# Designing a nanobody against an acyl carrier protein

The target was an acyl carrier protein from Paenibacillus.

Target sequence: MNQNNLSQDINIIRELISSLSEPSRSIDSITTELAIENDLGIDSLQFIRFILEAEERLNRNIFNVENIAEIVTVGDIFELIQK

Starting nanobody, numbered sequentially along its chain rather than by an antibody scheme: QVQLQESGGGLVQAGGSLRLSCAGSGRFSSAINVAWFRQAPGKEREFVSSIIFKKDMTVYRDSVKGRFTIARDNAANAVYLQMNSLKPEDTAVYYCAAETRDDRDPYWGQGTQVTVSS

Predicted complex (target, then binder):
Amino acid sequence: MNQNNLSQDINIIRELISSLSEPSRSIDSITTELAIENDLGIDSLQFIRFILEAEERLNRNIFNVENIAEIVTVGDIFELIQK
Amino acid sequence: QVQLQESGGGLVQAGGSLRLSCAGSGRFSSAINVAWFRQAPGKEREFVSSIIFKKDMTVYRDSVKGRFTIARDNAANAVYLQMNSLKPEDTAVYYCAAETRDDRDPYWGQGTQVTVSS
């Protein structure tokens, strides 16, 4: 995977998180340490929407039962898409 | 344009079982997932379980994993929550919710009461 494709995938993920967060955040403020629920306000229903839209936009099968249970932060998501 | 109706709640002794049903009508075929939530008096509504149709994937709150099973019945336009080994702390009003691809807000049922006595 070249760095330009990974960089584009990361920006797509930031865009999705920005659109689903409560309160809303700019794409540039979506940093790796932020907690999906506690910091970004993305609840369980919005997180299901996120995983479906992310896989569609990236055209990749990324998320499964085991790994979604371990996602706490934005950084956890970035680690999954780098594999 | 999705309508949801929960049923199957009631009073049961601890250790018992109940099966909740979430019957969908209207444009229910456009749902991308169905989830169960519950709310006890004086507490915030909390996630229980979901089924994500495209991925054929089920998700459970940790405290119910191994005791509750969510399943879809396409022929009946319904989603079920089988609840086994019930505990008093499972007492709540249970709601189903459906998300669709095109609507930002989910559709909610009216809820069904589950009461688990010791």

All structures, and all effects on binding, came from computational prediction rather than measurement.

1. The first design made the changes V59W/R104D in the nanobody. V59, in CDR2, had only grazed target I68, and R104, in CDR3, had lain loosely near target S19, Q46 and R49. The design was predicted to bind worse than the start, which remained the incumbent. W59 reached target F47, I48 and I68, while D104 kept only a faint touch on R49. The extra hydrophobic contact evidently did not pay for the ring's bulk, the lost arginine, or both.

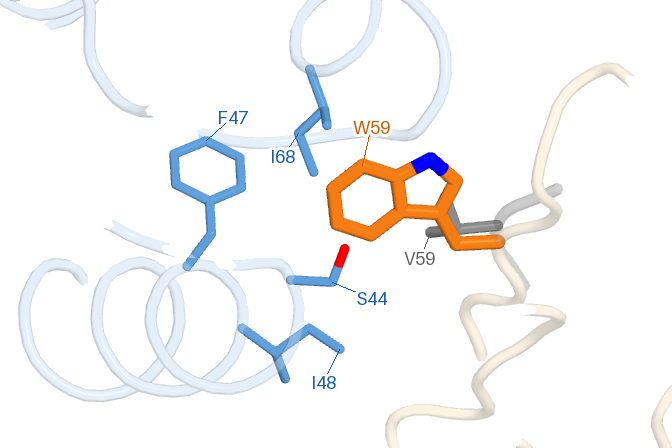
V59W beside target S44, F47, I48 and I68, with the old side chain in gray, the new in orange and the target in blue. These views use one predicted model apiece and draw its polar contacts as dashes; a bond that most other predictions lack is treated as absent in the text.

2. Next came I32L/V59P/A97E. I32, in CDR1, had rested against target L52; V59 had brushed target I68, and A97, in CDR3, target L45. This design ranked far worse, and the model could not place it reliably. Proline may have distorted the backbone, or glutamate may have put a charge beside a hydrophobic surface.

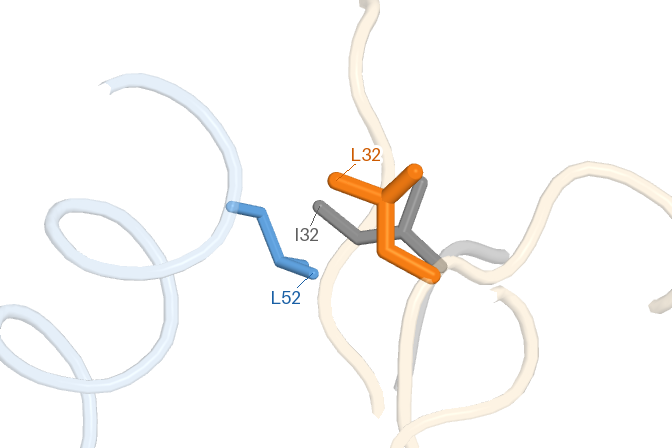
I32L with target L52.

3. T100G/P106A trimmed two CDR3 side chains. T100 had hydrogen-bonded to target R49 through its backbone, and P106 had leaned on target L45. Predicted binding was weaker. Glycine kept the backbone bond and binder R104 settled against R49, but alanine hardly reached L45, and binder R101 lost its salt bridge to target E56. A more flexible loop may have been the cost.

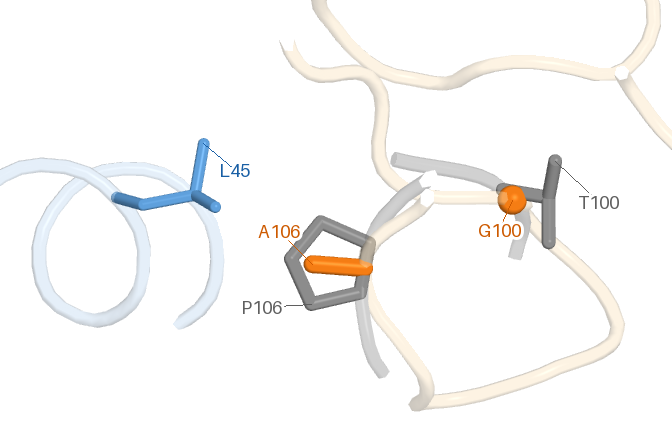
T100G/P106A with target L45.

4. In S50A/T100K, the CDR2 serine had skimmed target I48, and T100 had made its backbone bond to target R49. The prediction was essentially level, so the incumbent stayed. Both contacts persisted, as might be expected when one is marginal and the other needs no side chain.

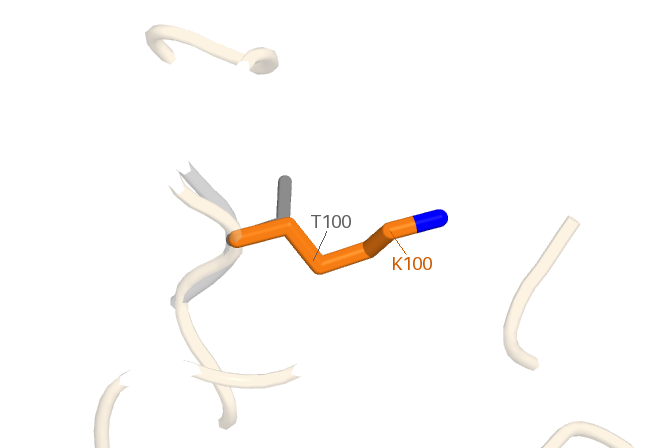
T100K, with no target residue near enough to be drawn.

5. A31V/E99L changed a CDR1 alanine with no lasting target contact and a CDR3 glutamate that had lain against target L45 and formed a salt bridge with target R49. Predicted affinity was about unchanged, and neither change was kept. V31 made no contact, while L99 nestled against target L45, Q46 and R49. Binder R104 gained backbone hydrogen bonds to Q46 and R49, and framework W108 left L45. These gains apparently balanced the losses, suggesting that the salt bridge was replaceable.

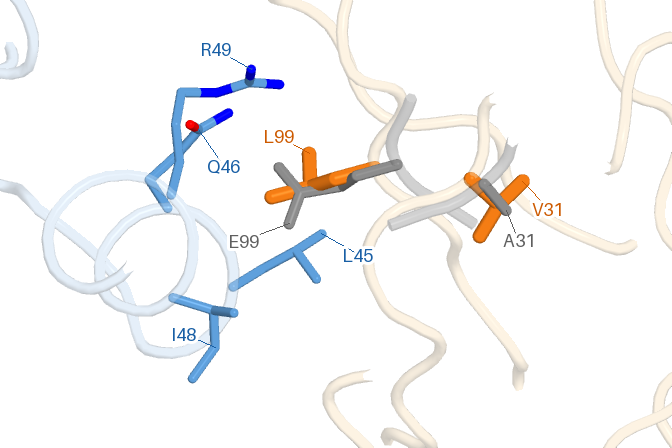
A31V/E99L with target L45, Q46, I48 and R49.

6. N33S/P106S replaced the CDR1 asparagine lying against target I48 and the proline on target L45. The design ranked about the same and was set aside. Both serines made only faint contact, and binder R101 lost target E56. Binder R104 may have compensated, with a hydrogen bond to target S19, contact with R49 and a salt bridge to E53.

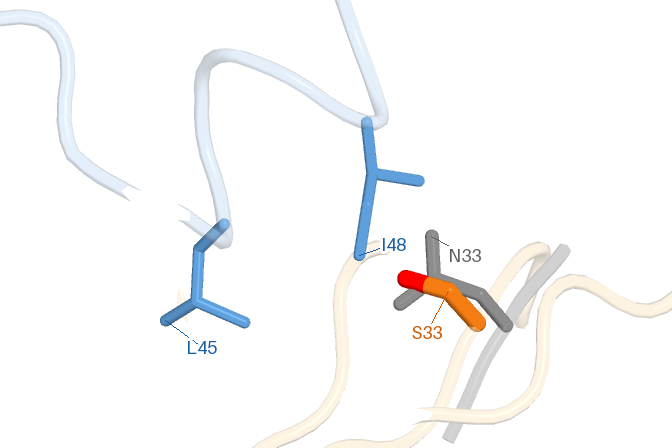
N33S with target L45 and I48.

7. I32Y/P106L enlarged the side chains that had met target L52 and L45, respectively. The design came out far behind in the prediction, with no dependable bound structure. Crowding at either already occupied site was one possible explanation.

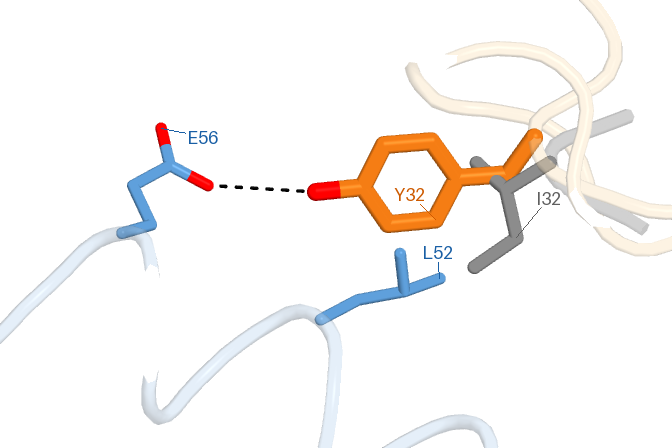
I32Y with target L52 and E56.

8. K55E/R101W replaced two positive charges. K55, in CDR2, had lain along target L52 and E55, formed a salt bridge with E55, and hydrogen-bonded to N61 and the backbone of F63. R101 had paired with target E56. Predicted binding was much weaker, and no convincing complex emerged. Removing both salt bridges and aiming a glutamate at an acidic patch probably explained it, though their shares could not be separated.

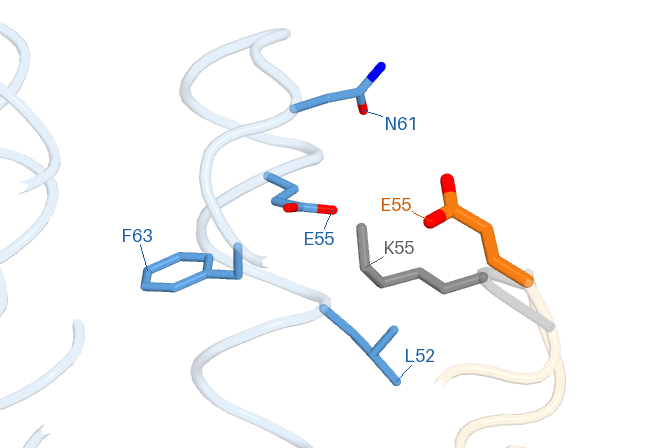
K55E with target L52, E55, N61 and F63.

9. N33T/V59L changed the asparagine against target I48 and the valine just within reach of target I68. This design was predicted to bind better and became the incumbent. T33 kept the I48 contact, and L59 spanned target I48, V65 and I68. Leucine's extra reach plausibly covered this hydrophobic patch, although threonine may also have contributed.

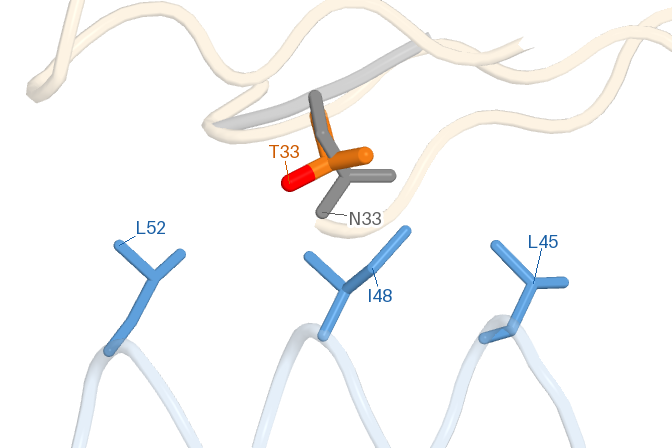
N33T with target L45, I48 and L52.

10. With I32L/A97V/E99T, the old residues were the isoleucine on target L52, the alanine grazing target L45, and the glutamate engaging target L45 and R49. Predicted affinity was far lower. L32 still met L52 and V97 gained contact with L45, but T99 scarcely reached L45 or R49. Losing the salt bridge without leucine's compensating contacts may have hurt, as may the added bulk at 97.

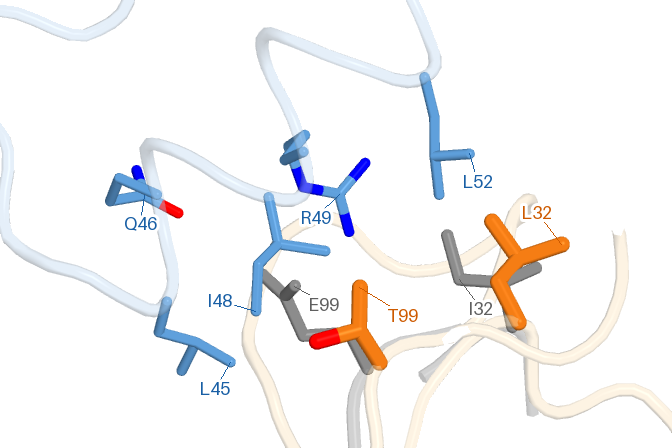
I32L/E99T with target L45, Q46, I48, R49 and L52.

11. S50T/L59F altered the serine at the edge of target I48 and the leucine across target I48, V65 and I68. The design ranked far worse. T50 now pressed against I48, while F59 held only V65 and I68. The branched threonine may have crowded the site, or the flat ring may have fitted less well than leucine.

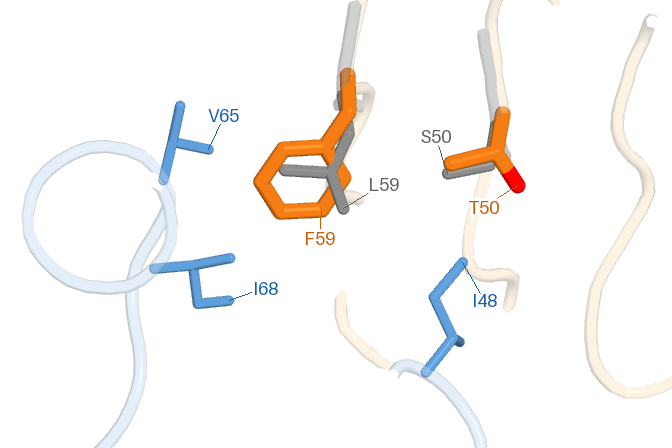
S50T/L59F with target I48, V65 and I68.

12. T33N/E99G restored asparagine where threonine had touched target I48, and removed the side chain engaging target L45 and R49. It came out behind in the prediction. N33 kept the I48 contact and binder R104 gained a hydrogen bond to the backbone of target S19, but G99 had no stable contact. The vacancy at 99 seemed the likelier cause.

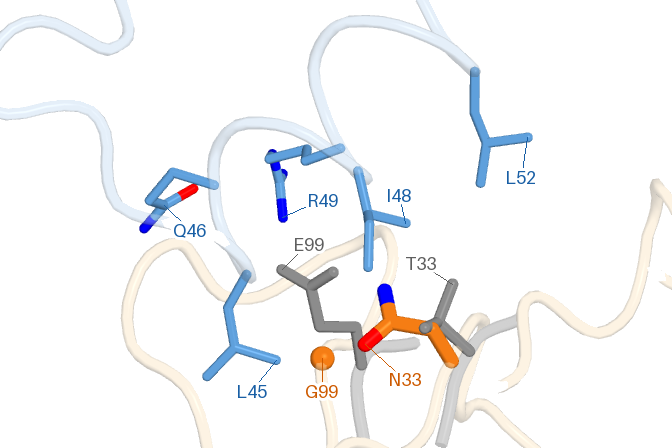
T33N/E99G with target L45, Q46, I48, R49 and L52.

13. T33S/L59Y changed two residues that shared target I48, the leucine also covering V65 and I68. The design was predicted to bind far worse. S33 still met I48, but Y59 retained only I68. Since serine at 33 had been tolerated in design 6, the large, partly polar tyrosine was the stronger suspect.

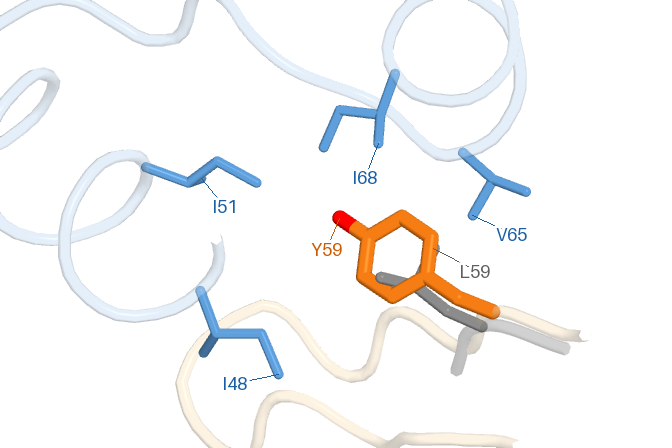
L59Y with target I48, I51, V65 and I68.

14. In A35N/S50I, the CDR1 alanine had been in slight contact with target L45, and the serine with target I48. Predicted binding was far weaker. Both new side chains met those partners more fully, yet binder T33 and L59 lost I48. The added bulk may have propped the surfaces apart.

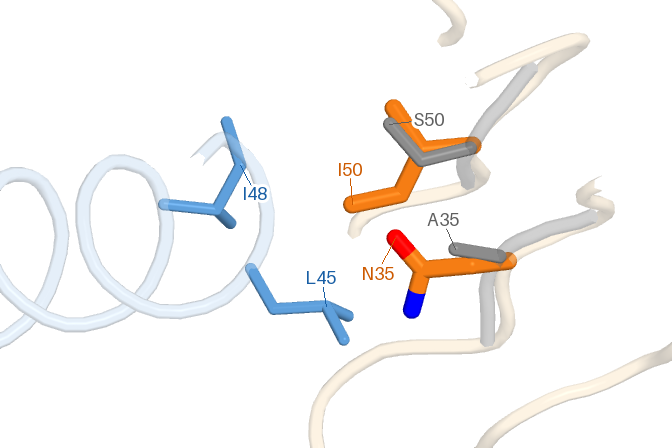
A35N/S50I with target L45 and I48.

15. I32L/T58P/R104Y changed the isoleucine on target L52, a CDR2 threonine grazing target V65, and the arginine loosely near target Q46 and R49. The design ranked worse. L32 and P58 kept the old contacts, and Y104 lay against target L20 and Q46, hydrogen-bonding to the latter. However, binder K55 lost target L52 and binder L59 lost V65, perhaps because proline shifted CDR2.

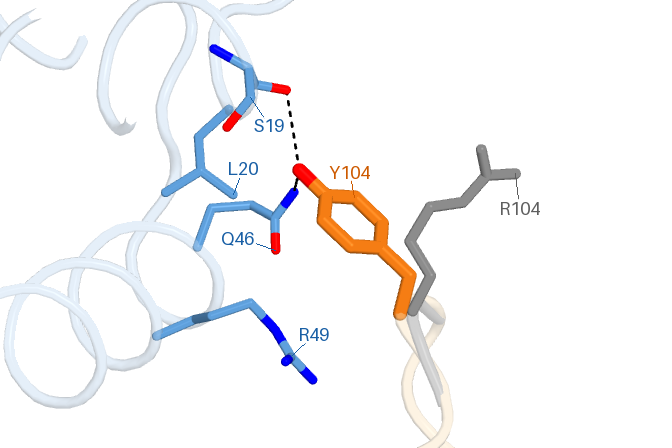
R104Y with target S19, L20, Q46 and R49.

16. S50V/K55H/T100Y replaced the serine near target I48, the lysine linking target L52, E55, N61 and F63, and the threonine whose backbone bonded to target R49. Predicted affinity was much lower, and the binding arrangement was left uncertain. Histidine, shorter and mostly uncharged, probably could not do lysine's job, though either of the other enlargements could also have interfered.

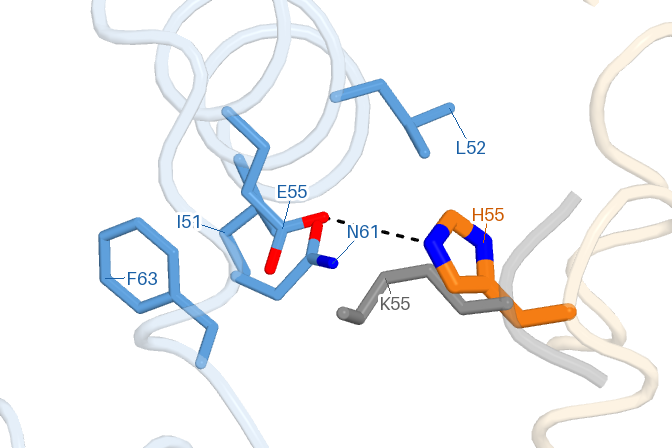
K55H with target I51, L52, E55, N61 and F63.

17. L59Q/T100G/R104H changed the leucine on target I48, V65 and I68, the threonine bonded to target R49, and the arginine skimming target Q46 and R49. It came out far behind in the prediction and yielded no trustworthy complex. A polar amide on the hydrophobic patch was a plausible cause, as was a loosened CDR3.

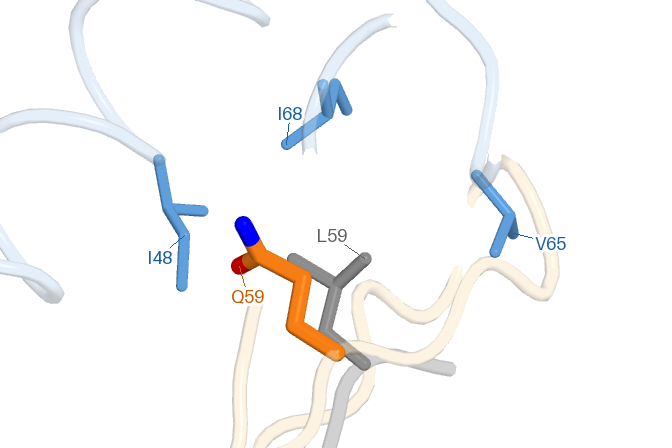
L59Q with target I48, V65 and I68.

18. E99Q/D103E altered two CDR3 acids. E99 had engaged target L45 and R49, and D103 had made a backbone hydrogen bond to R49. Predicted binding was stronger, making this the incumbent. Q99 hydrogen-bonded to target Q46 and lay along R49, which E103 only brushed. Elsewhere, binder I32 gained target R49, R101 paired with target E53, and R104 bonded to the backbone of target S19. Binder L59 lost target I48, T100 its bond to R49, and W108 its contact with L45. The loop seemed to have resettled, but this mixed exchange did not clearly explain the gain.

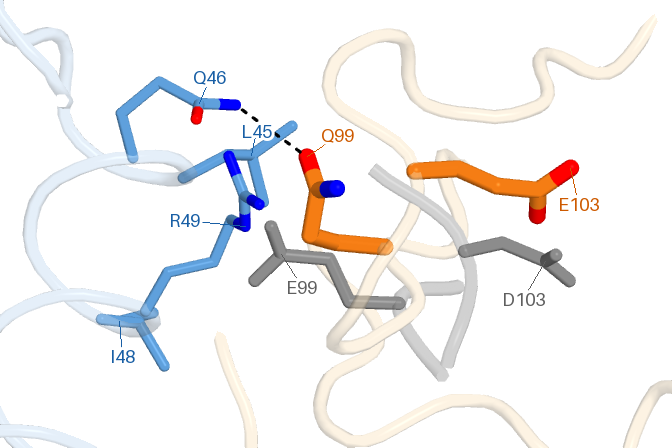
E99Q/D103E with target L45, Q46, I48 and R49.

19. S30D/T58A/Q99L changed a CDR1 serine with no lasting contact, the threonine grazing target V65, and the glutamine against target Q46 and R49. The design ranked better, and all three changes were kept. D30 and A58 added no contacts, while L99 rested on target L45 and R49. Binder T100 and E103 made backbone bonds to R49, although M57 lost target I68 and R101 lost target E53. Leucine may have helped seat the loop, but the level result of design 5 suggested that any benefit depended on the other changes.

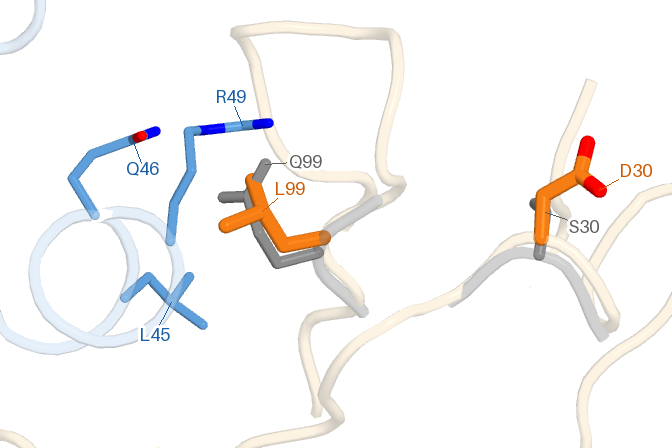
S30D/Q99L with target L45, Q46 and R49.

Design 19 was the best overall and was predicted to bind far better than the start, with a confidently modelled interface. It carried S30D/N33T/T58A/V59L/E99L/D103E.

Final sequence: QVQLQESGGGLVQAGGSLRLSCAGSGRFSDAITVAWFRQAPGKEREFVSSIIFKKDMALYRDSVKGRFTIARDNAANAVYLQMNSLKPEDTAVYYCAALTRDERDPYWGQGTQVTVSS

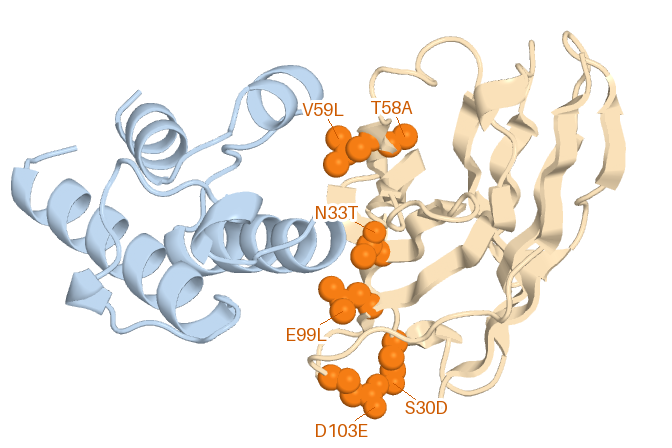
The whole final complex, with the target in pale blue, the nanobody in pale orange and the side chains differing from the start as orange spheres.

The predictions favored a binder that covered the target's hydrophobic helical face with well-fitted, mostly nonpolar side chains. Target L45 was met by binder F37, L99 and P106, target I48 by binder T33 and I52, and target L52 by binder I32 and I52, while framework F47 rested on target S44. Binder M57 lay on target N64 and V65, and binder L59 on V65 and I68. Leucine appeared to suit 59 best, since designs with aromatic residues, proline or glutamine there all ranked lower.

Around that face, the predictions favored positive charges on the binder: K55 for target E55, R101 for target E56, and R104, which in the final model paired with target E22 and bonded to the backbones of S19 and L20. Target R49 was held by backbone hydrogen bonds from binder 100, 101 and 103. It did not need an acid at binder 99, where the reach of glutamine or leucine served.

The predictions argued against replacing those positive residues, shortening binder 99, altering binder I32, or adding bulk at binder 35, 50 and 97, even when that created contacts. Because every design combined changes, these preferences remained inferences rather than isolated effects.